# Designing a nanobody against the ribonuclease P protein

The target is the protein component of ribonuclease P from Bacillota.

Target sequence: MEKSKKVQTLKENHLFSRLYSRGKSVSSKTVAVYSMKNYAADGTRVGITVSKSRGNAVVRNRTKRKLREAYRALHPFVKENFLIVIVARQACVSASVADITEDLYNLLQKAALLKNRT

Starting nanobody, numbered sequentially along the chain: QVQLQESGGGLVQPGGSLRLSCAASGFTSSTYSRRWYRQAPGEEREFVAFILLEPNVTNYADSVKGRFTISRDNGKNTLYLQMNSLKPEDTAVYFCVASLSSYVRSWGQGTQVTVSS

Predicted starting complex, target first:
Amino acid sequence: MEKSKKVQTLKENHLFSRLYSRGKSVSSKTVAVYSMKNYAADGTRVGITVSKSRGNAVVRNRTKRKLREAYRALHPFVKENFLIVIVARQACVSASVADITEDLYNLLQKAALLKNRT
Amino acid sequence: QVQLQESGGGLVQPGGSLRLSCAASGFTSSTYSRRWYRQAPGEEREFVAFILLEPNVTNYADSVKGRFTISRDNGKNTLYLQMNSLKPEDTAVYFCVASLSSYVRSWGQGTQVTVSS
């Protein structure tokens, strides 16, 4: 029986900065994705950014939960050994988990972050 | 042009089950997600269920979790909604929706589901 892998978090501020400045970026209505190869080869690590301009703490925490739910559903299909940051855009605040999942899937595919399923 | 036709609605008693179908014609093989919405008289349309066709990822409204299952037939352009443990609150017109591209969605005409004794 396969066990779900827990999503490893990206914690280091300098990695967020590097992703924003040098990472591959793609964006959609609700989210943007920044990515680069994780040369440490210790798995894929994911950060979520919801800026203070999106709302108060309640709004930002709800937005983060929606993003985590959407990414968790897609995580089994994501390639290993990448650094990824998912950024909430303004439309993410009012978006459903279904809307966010659809956008995130499209961006992960566009960024070549999904496993080959042949 | 994509056309969607829902079927399988009807009258059922509380606690009963129904399976809705949504037949697609046109070029739906390029769609990457499908949804069910419902609308009771005098109400706004309400999200029910979502499926991402590849990979096979689903999401449900809280009011239907554990009772409804969205699925599709891989060999056909048919979307299903299995509705179990039906309640009077589930009474509505049910619509099938297909996402064809980024923000282009096509809607069916709806099928009536009535749950009453």

Nothing here was tested at the bench: every structure and every effect on binding is a model's prediction.

## Across the three CDR loops

Q: The starting nanobody has no reliable placement on the target, so neither its Leu52 in CDR2 nor its Tyr103 in CDR3 has a known partner. Does mutating Leu52 to Gln and Tyr103 to Phe weaken the interaction?

A: Yes, the predicted interaction weakens. The variant cannot be placed reliably either, so there are no contacts to explain the result. The starting design remains the current lead.

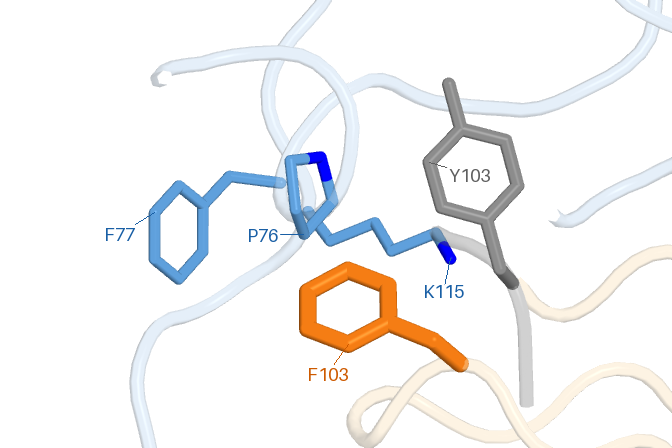
Tyr103 to Phe near target Pro76, Phe77 and Lys115, with the old binder laid onto the new pose; close-ups show the old side chain in gray, the new one in orange and target residues in blue. In every panel, a dashed line is a polar contact in that particular model; some don't hold up in repeat predictions, and the text doesn't count them.

Q: Binder Tyr32 in CDR1 and Asn56 in CDR2 likewise have no assignable contacts. Would a variant with Tyr32 to Val and Asn56 to Gly hurt the binder's grip?

A: No, it is predicted to improve it greatly. The nanobody now settles into a definite position, with Val32 against target Glu102 and Gly56 making no lasting contact. A smaller residue at 32 may let the surfaces approach, or glycine may help CDR2 turn, but neither mutation can be credited alone. Both are carried forward in the current lead.

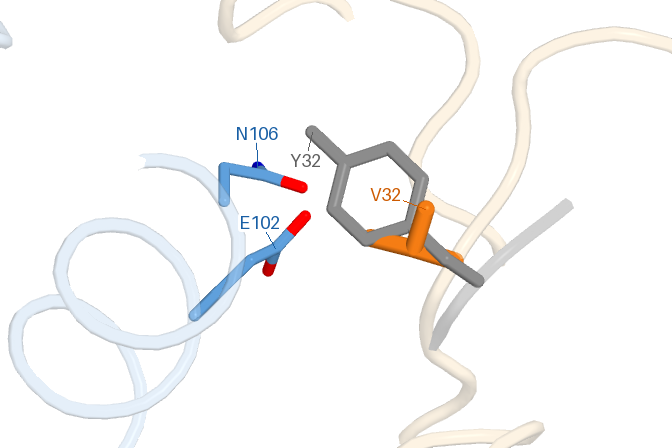
Tyr32 to Val, shown with target Glu102 and Asn106.

Q: Binder Glu54 in CDR2 hydrogen-bonds through its backbone to target Tyr105. What is Glu54 to Ile likely to do to binding?

A: Likely enhance it, according to the model. The backbone bond persists, so the contacts do not explain the gain. Possibly an uncharged, hydrophobic side chain is easier to accommodate near the tyrosine than a carboxylate, which prefers water. Ile54 joins the current lead.

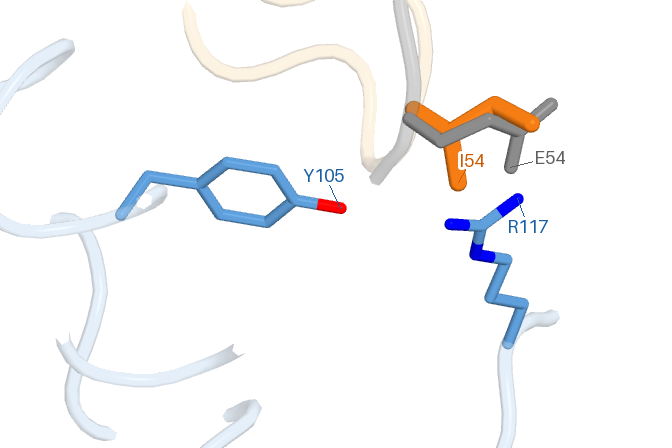
Glu54 to Ile, shown with target Tyr105 and Arg117.

## Around target Ala98, Asp99 and Glu102

Q: Binder Arg35, at the end of CDR1, forms salt bridges with target Asp99 and Glu102, while binder Phe50 in CDR2 lies against target Ala98, Thr101 and Glu102. How would you characterise the effect of Arg35 to Tyr together with Phe50 to Asn?

A: Strongly unfavourable: predicted binding suffers badly. Tyr35 hydrogen-bonds to both acids, but without a positive charge, and Asn50 only grazes Ala98. Binder Leu52 and Asn59 pick up contacts with target Glu102 and Ala98 respectively. These apparently cannot replace a charge pairing and a broad aromatic surface, though the two losses cannot be separated here. The current lead stays.

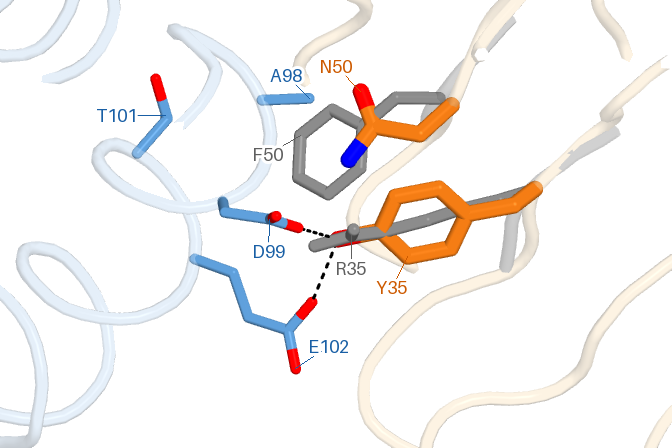
Arg35 to Tyr and Phe50 to Asn, shown with target Ala98, Asp99, Thr101 and Glu102.

Q: Take binder Arg35 alone, with its salt bridges to target Asp99 and Glu102. Does Arg35 to Met weaken the interaction?

A: Yes, the modelled interaction weakens sharply, and the binder loses its defined position. Methionine is long and flexible like arginine, but offers the carboxylates neither charge nor hydrogen-bond donors. Filling the space seems insufficient, and the current lead keeps Arg35.

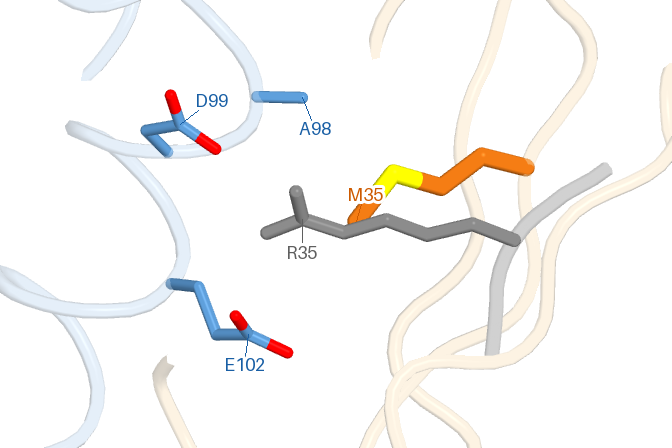
Arg35 to Met, shown with target Ala98, Asp99 and Glu102.

Q: Binder Phe50 covers target Ala98, Thr101 and Glu102. Would the Phe50 to Tyr variant hurt the grip?

A: Yes, it is expected to weaken binding severely. The model no longer settles on a binding arrangement, although the only addition is a hydroxyl. The ring may fit too closely to admit another atom, or the hydroxyl may be buried without a partner. Phe50 stays.

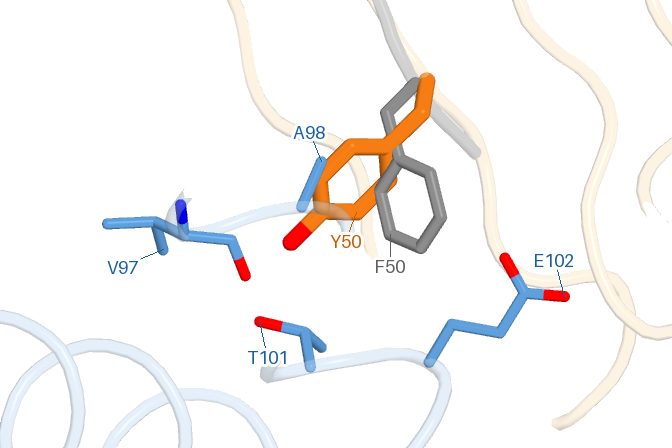
Phe50 to Tyr beside target Val97, Ala98, Thr101 and Glu102, with the variant laid onto the earlier design's pose.

Q: Return to binder Arg35 and its acidic partners, target Asp99 and Glu102. What is Arg35 to Ala likely to do to binding?

A: Likely diminish it, and by a large predicted margin. Again the binder cannot be placed with confidence. Small and long neutral side chains fare similarly, which points to the charged, hydrogen-bonding tip of arginine as the missing feature. The current lead is unchanged.

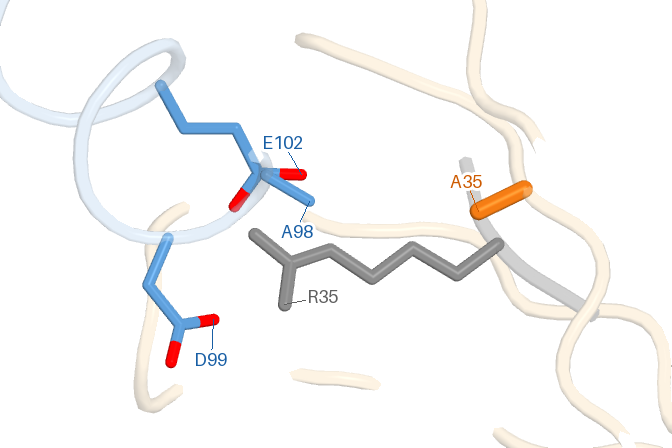
Arg35 to Ala, shown with target Ala98, Asp99 and Glu102.

## CDR3 and CDR2 contacts

Q: Binder Ile54 makes its backbone hydrogen bond to target Tyr105, and binder Arg105 in CDR3 forms a salt bridge with target Asp99. How would you characterise Ile54 to Lys combined with Arg105 to His?

A: Unfavourable: computed binding suffers. Lys54 keeps the backbone bond, but His105 has no persistent partner. Histidine is shorter and mostly neutral, so the lost salt bridge is a plausible cause. Putting a charge back at position 54 could also contribute. Neither mutation is kept.

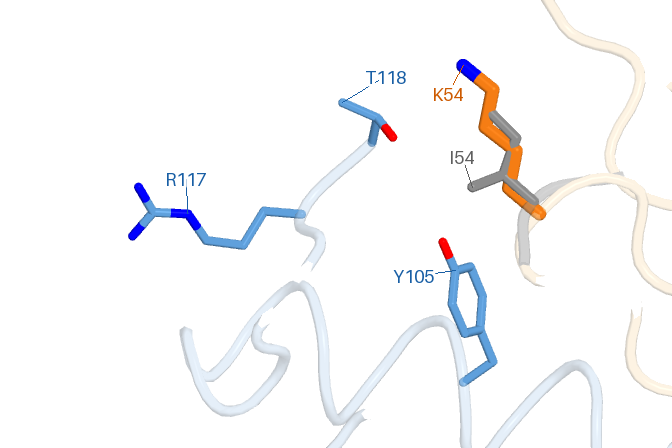
Ile54 to Lys, shown with target Tyr105, Arg117 and Thr118.

Q: Binder Tyr103 in CDR3 rests against target Lys29, a loop residue. Does Tyr103 to Gly weaken the interaction?

A: No, the predicted interaction is essentially unaffected. Gly103 makes no stable contact. Binder Val32 and Ser99 also lose their contacts with target Glu102, and binder Ser102 loses its hydrogen bond to target Asp103. The contacts do not explain why this costs so little, but the tyrosine appears dispensable. With no gain, the current lead retains it.

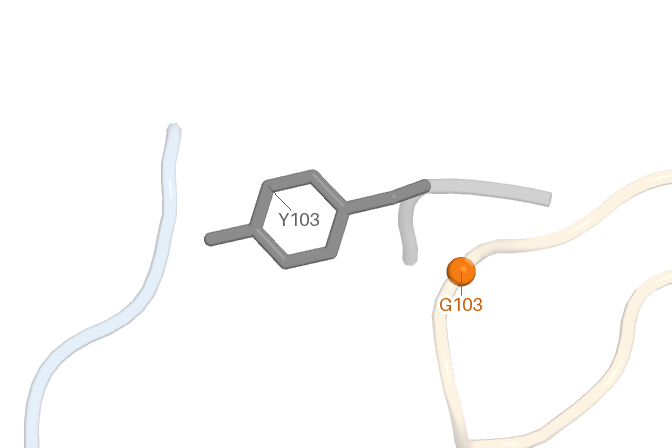
Tyr103 to Gly, with the old binder laid onto the new pose and no target residue close enough to be drawn.

Q: Binder Phe50 lies against target Ala98, Thr101 and the acidic Glu102. Would the Phe50 to Arg variant hurt the grip?

A: Yes, predicted binding would be much weaker, with no dependable docking position. Arginine could in principle pair with Glu102, but phenylalanine also covers the nonpolar parts of Ala98 and Thr101. Together with the tyrosine result, this suggests a site that favours a wholly nonpolar ring. The variant is dropped.

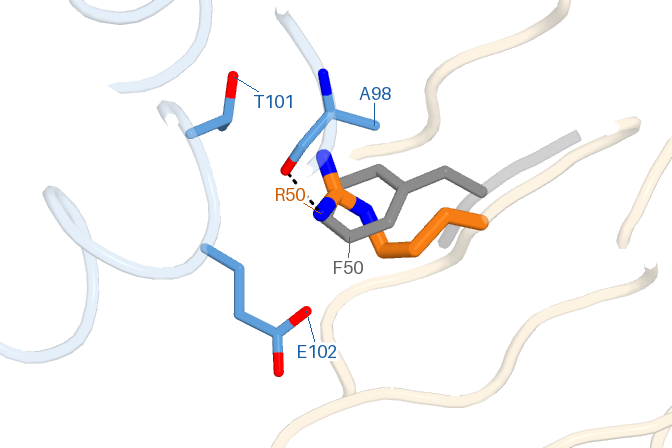
Phe50 to Arg, shown with target Ala98, Thr101 and Glu102.

Q: Binder Val32 touches target Glu102, which binder Phe50 contacts along with Ala98 and Thr101. What is Val32 to Ala plus Phe50 to Tyr likely to do to binding?

A: Likely diminish it greatly, the model says, and the binder's placement becomes uncertain. Tyr50 alone already has this effect. We learn that shrinking residue 32 does not rescue it, but not how Ala32 would fare by itself. The current lead stands.

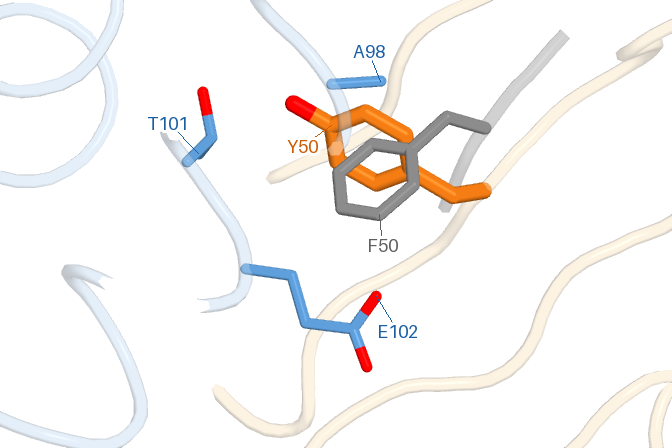
Phe50 to Tyr in the double variant, shown with target Ala98, Thr101 and Glu102.

## The serines of CDR3 and CDR1

Q: Binder Ser102 in CDR3 hydrogen-bonds to target Asp103. How would you characterise the effect of Ser102 to Arg?

A: Unfavourable: modelled binding declines. Arg102 makes no salt bridge with Asp103 and instead lies against target Ser28 and Lys29. It probably overshoots the aspartate, giving up a short hydrogen bond and bringing its charge near a lysine. Ser102 is retained.

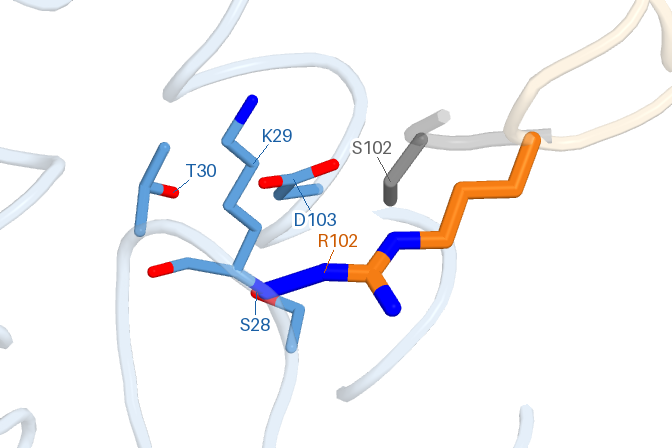
Ser102 to Arg, shown with target Ser28, Lys29, Thr30 and Asp103.

Q: Binder Ser33 in CDR1 sits against target Glu102 and hydrogen-bonds to it. Does Ser33 to Ile weaken the interaction?

A: Yes, the computed interaction weakens drastically, and no convincing complex emerges. Isoleucine removes the hydroxyl and adds branched bulk beside a glutamate that several binder residues surround. The lost bond, the crowding or both could be responsible. The current lead keeps Ser33.

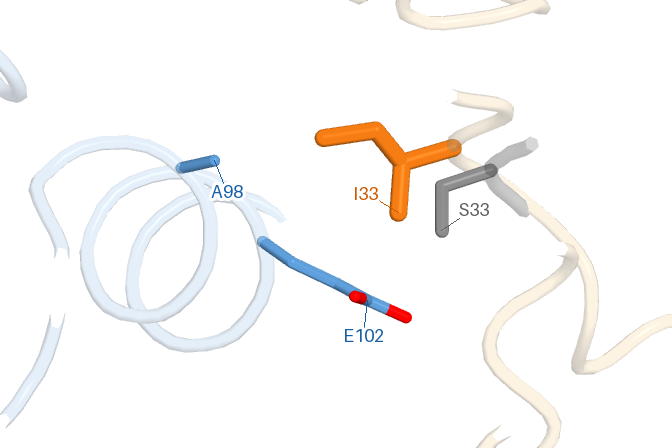
Ser33 to Ile, shown with target Ala98 and Glu102.

## The tip and base of CDR2

Q: Binder Pro55, at the tip of CDR2, touches target Phe77 and Tyr105. Would the Pro55 to Tyr variant hurt the grip?

A: No, it is predicted to strengthen it greatly. Tyr55 keeps both aromatic partners and reaches target Leu114 and Thr118 too. Binder Ile54 trades its backbone hydrogen bond for packing against target Tyr105. The ring probably covers a largely hydrophobic patch that proline only partly reaches. This variant becomes the current lead.

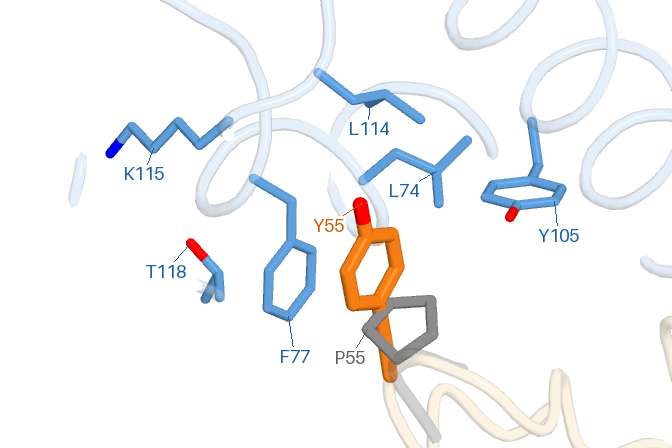
Pro55 to Tyr, shown with target Leu74, Phe77, Tyr105, Leu114, Lys115 and Thr118.

Q: In this lead, binder Arg35 still pairs with target Asp99 and Glu102, and binder Phe50 still covers target Ala98, Thr101 and Glu102. What is Arg35 to Asn with Phe50 to Tyr likely to do to binding?

A: Likely diminish it, with a large predicted loss. Asn35 merely brushes Ala98, and Tyr50 contacts Ala98 and Thr101 but not Glu102. Binder Arg105 gains a salt bridge to Glu102, while binder Ile54 and Tyr55 engage target Arg117 and Tyr55 leaves Leu114. This rearrangement apparently cannot compensate for altering two positions already shown to be sensitive. Neither mutation is carried forward.

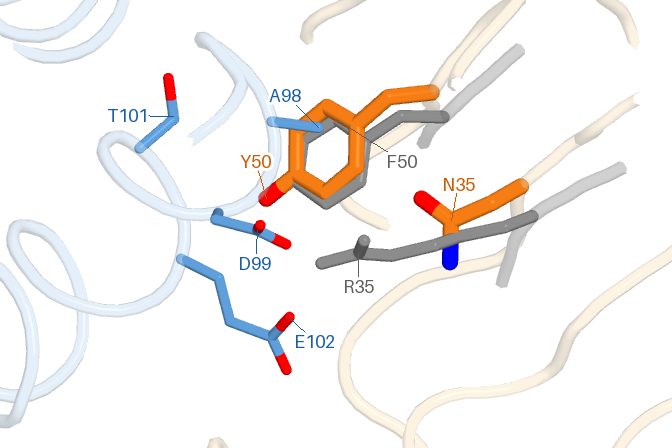
Arg35 to Asn and Phe50 to Tyr, shown with target Ala98, Asp99, Thr101 and Glu102.

Q: Binder Tyr55 spans target Phe77, Tyr105, Leu114 and Thr118. How would you characterise the effect of Tyr55 to Trp?

A: Unfavourable: predicted binding falls. Trp55 keeps Phe77, Tyr105 and Leu114 but loses Thr118. Tyrosine outperforms both the smaller proline and the larger tryptophan, suggesting that shape matters more than sheer area. Tyr55 stays.

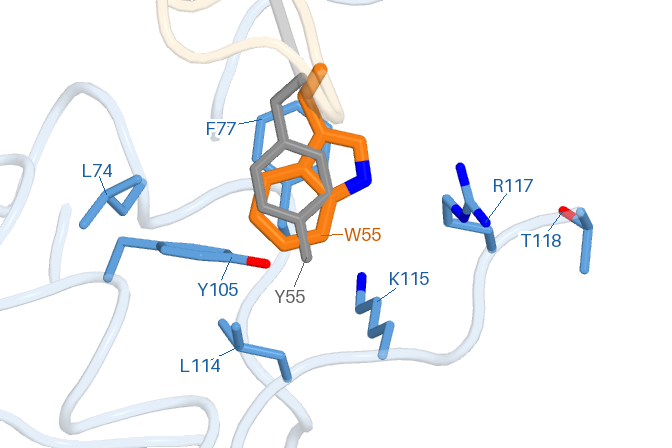
Tyr55 to Trp, shown with target Leu74, Phe77, Tyr105, Leu114, Lys115, Arg117 and Thr118.

## What this target wants from a binder

The best design carries Tyr32 to Val, Glu54 to Ile, Pro55 to Tyr and Asn56 to Gly. It is predicted to bind far better than the start, with a confidently modelled interface.

Final sequence: QVQLQESGGGLVQPGGSLRLSCAASGFTSSTVSRRWYRQAPGEEREFVAFILLIYGVTNYADSVKGRFTISRDNGKNTLYLQMNSLKPEDTAVYFCVASLSSYVRSWGQGTQVTVSS

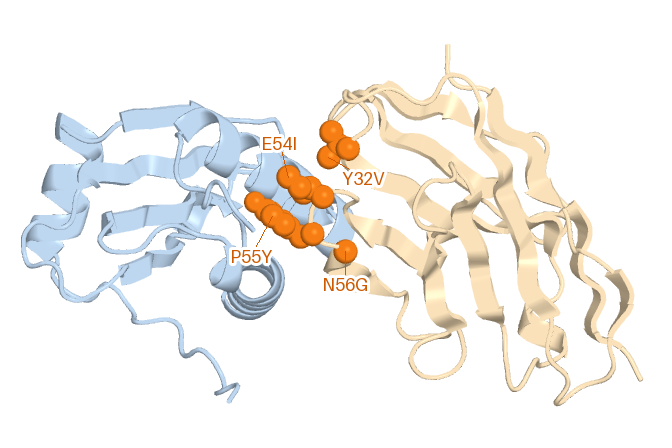
The whole final complex, with the target in pale blue, the binder in pale orange and the side chains that differ from the start as orange spheres.

The predictions favour a binder that meets the acidic face of a target helix with well-placed charges and hydroxyls. Binder Arg35 pairs with target Asp99 and Glu102, and Ser33 hydrogen-bonds to Glu102. Binder Arg105 and Ser102 appear to support them, at target Asp99 and Asp103 respectively.

They also favour closely fitting hydrophobic side chains nearby: binder Phe50 over target Ala98 and Thr101, Ile54 against target Tyr105, and Tyr55 across target Phe77, Tyr105, Leu114 and Thr118. Val32 and Gly56 are supported only as a pair, while binder Tyr103 seems to matter little despite its contacts.

On the binder, the predictions argue against a neutral residue at 35, a polar or charged group at 50, bulky replacements for Ser33 or Ser102, and tryptophan at 55. An uncharged residue also looks preferable at 54.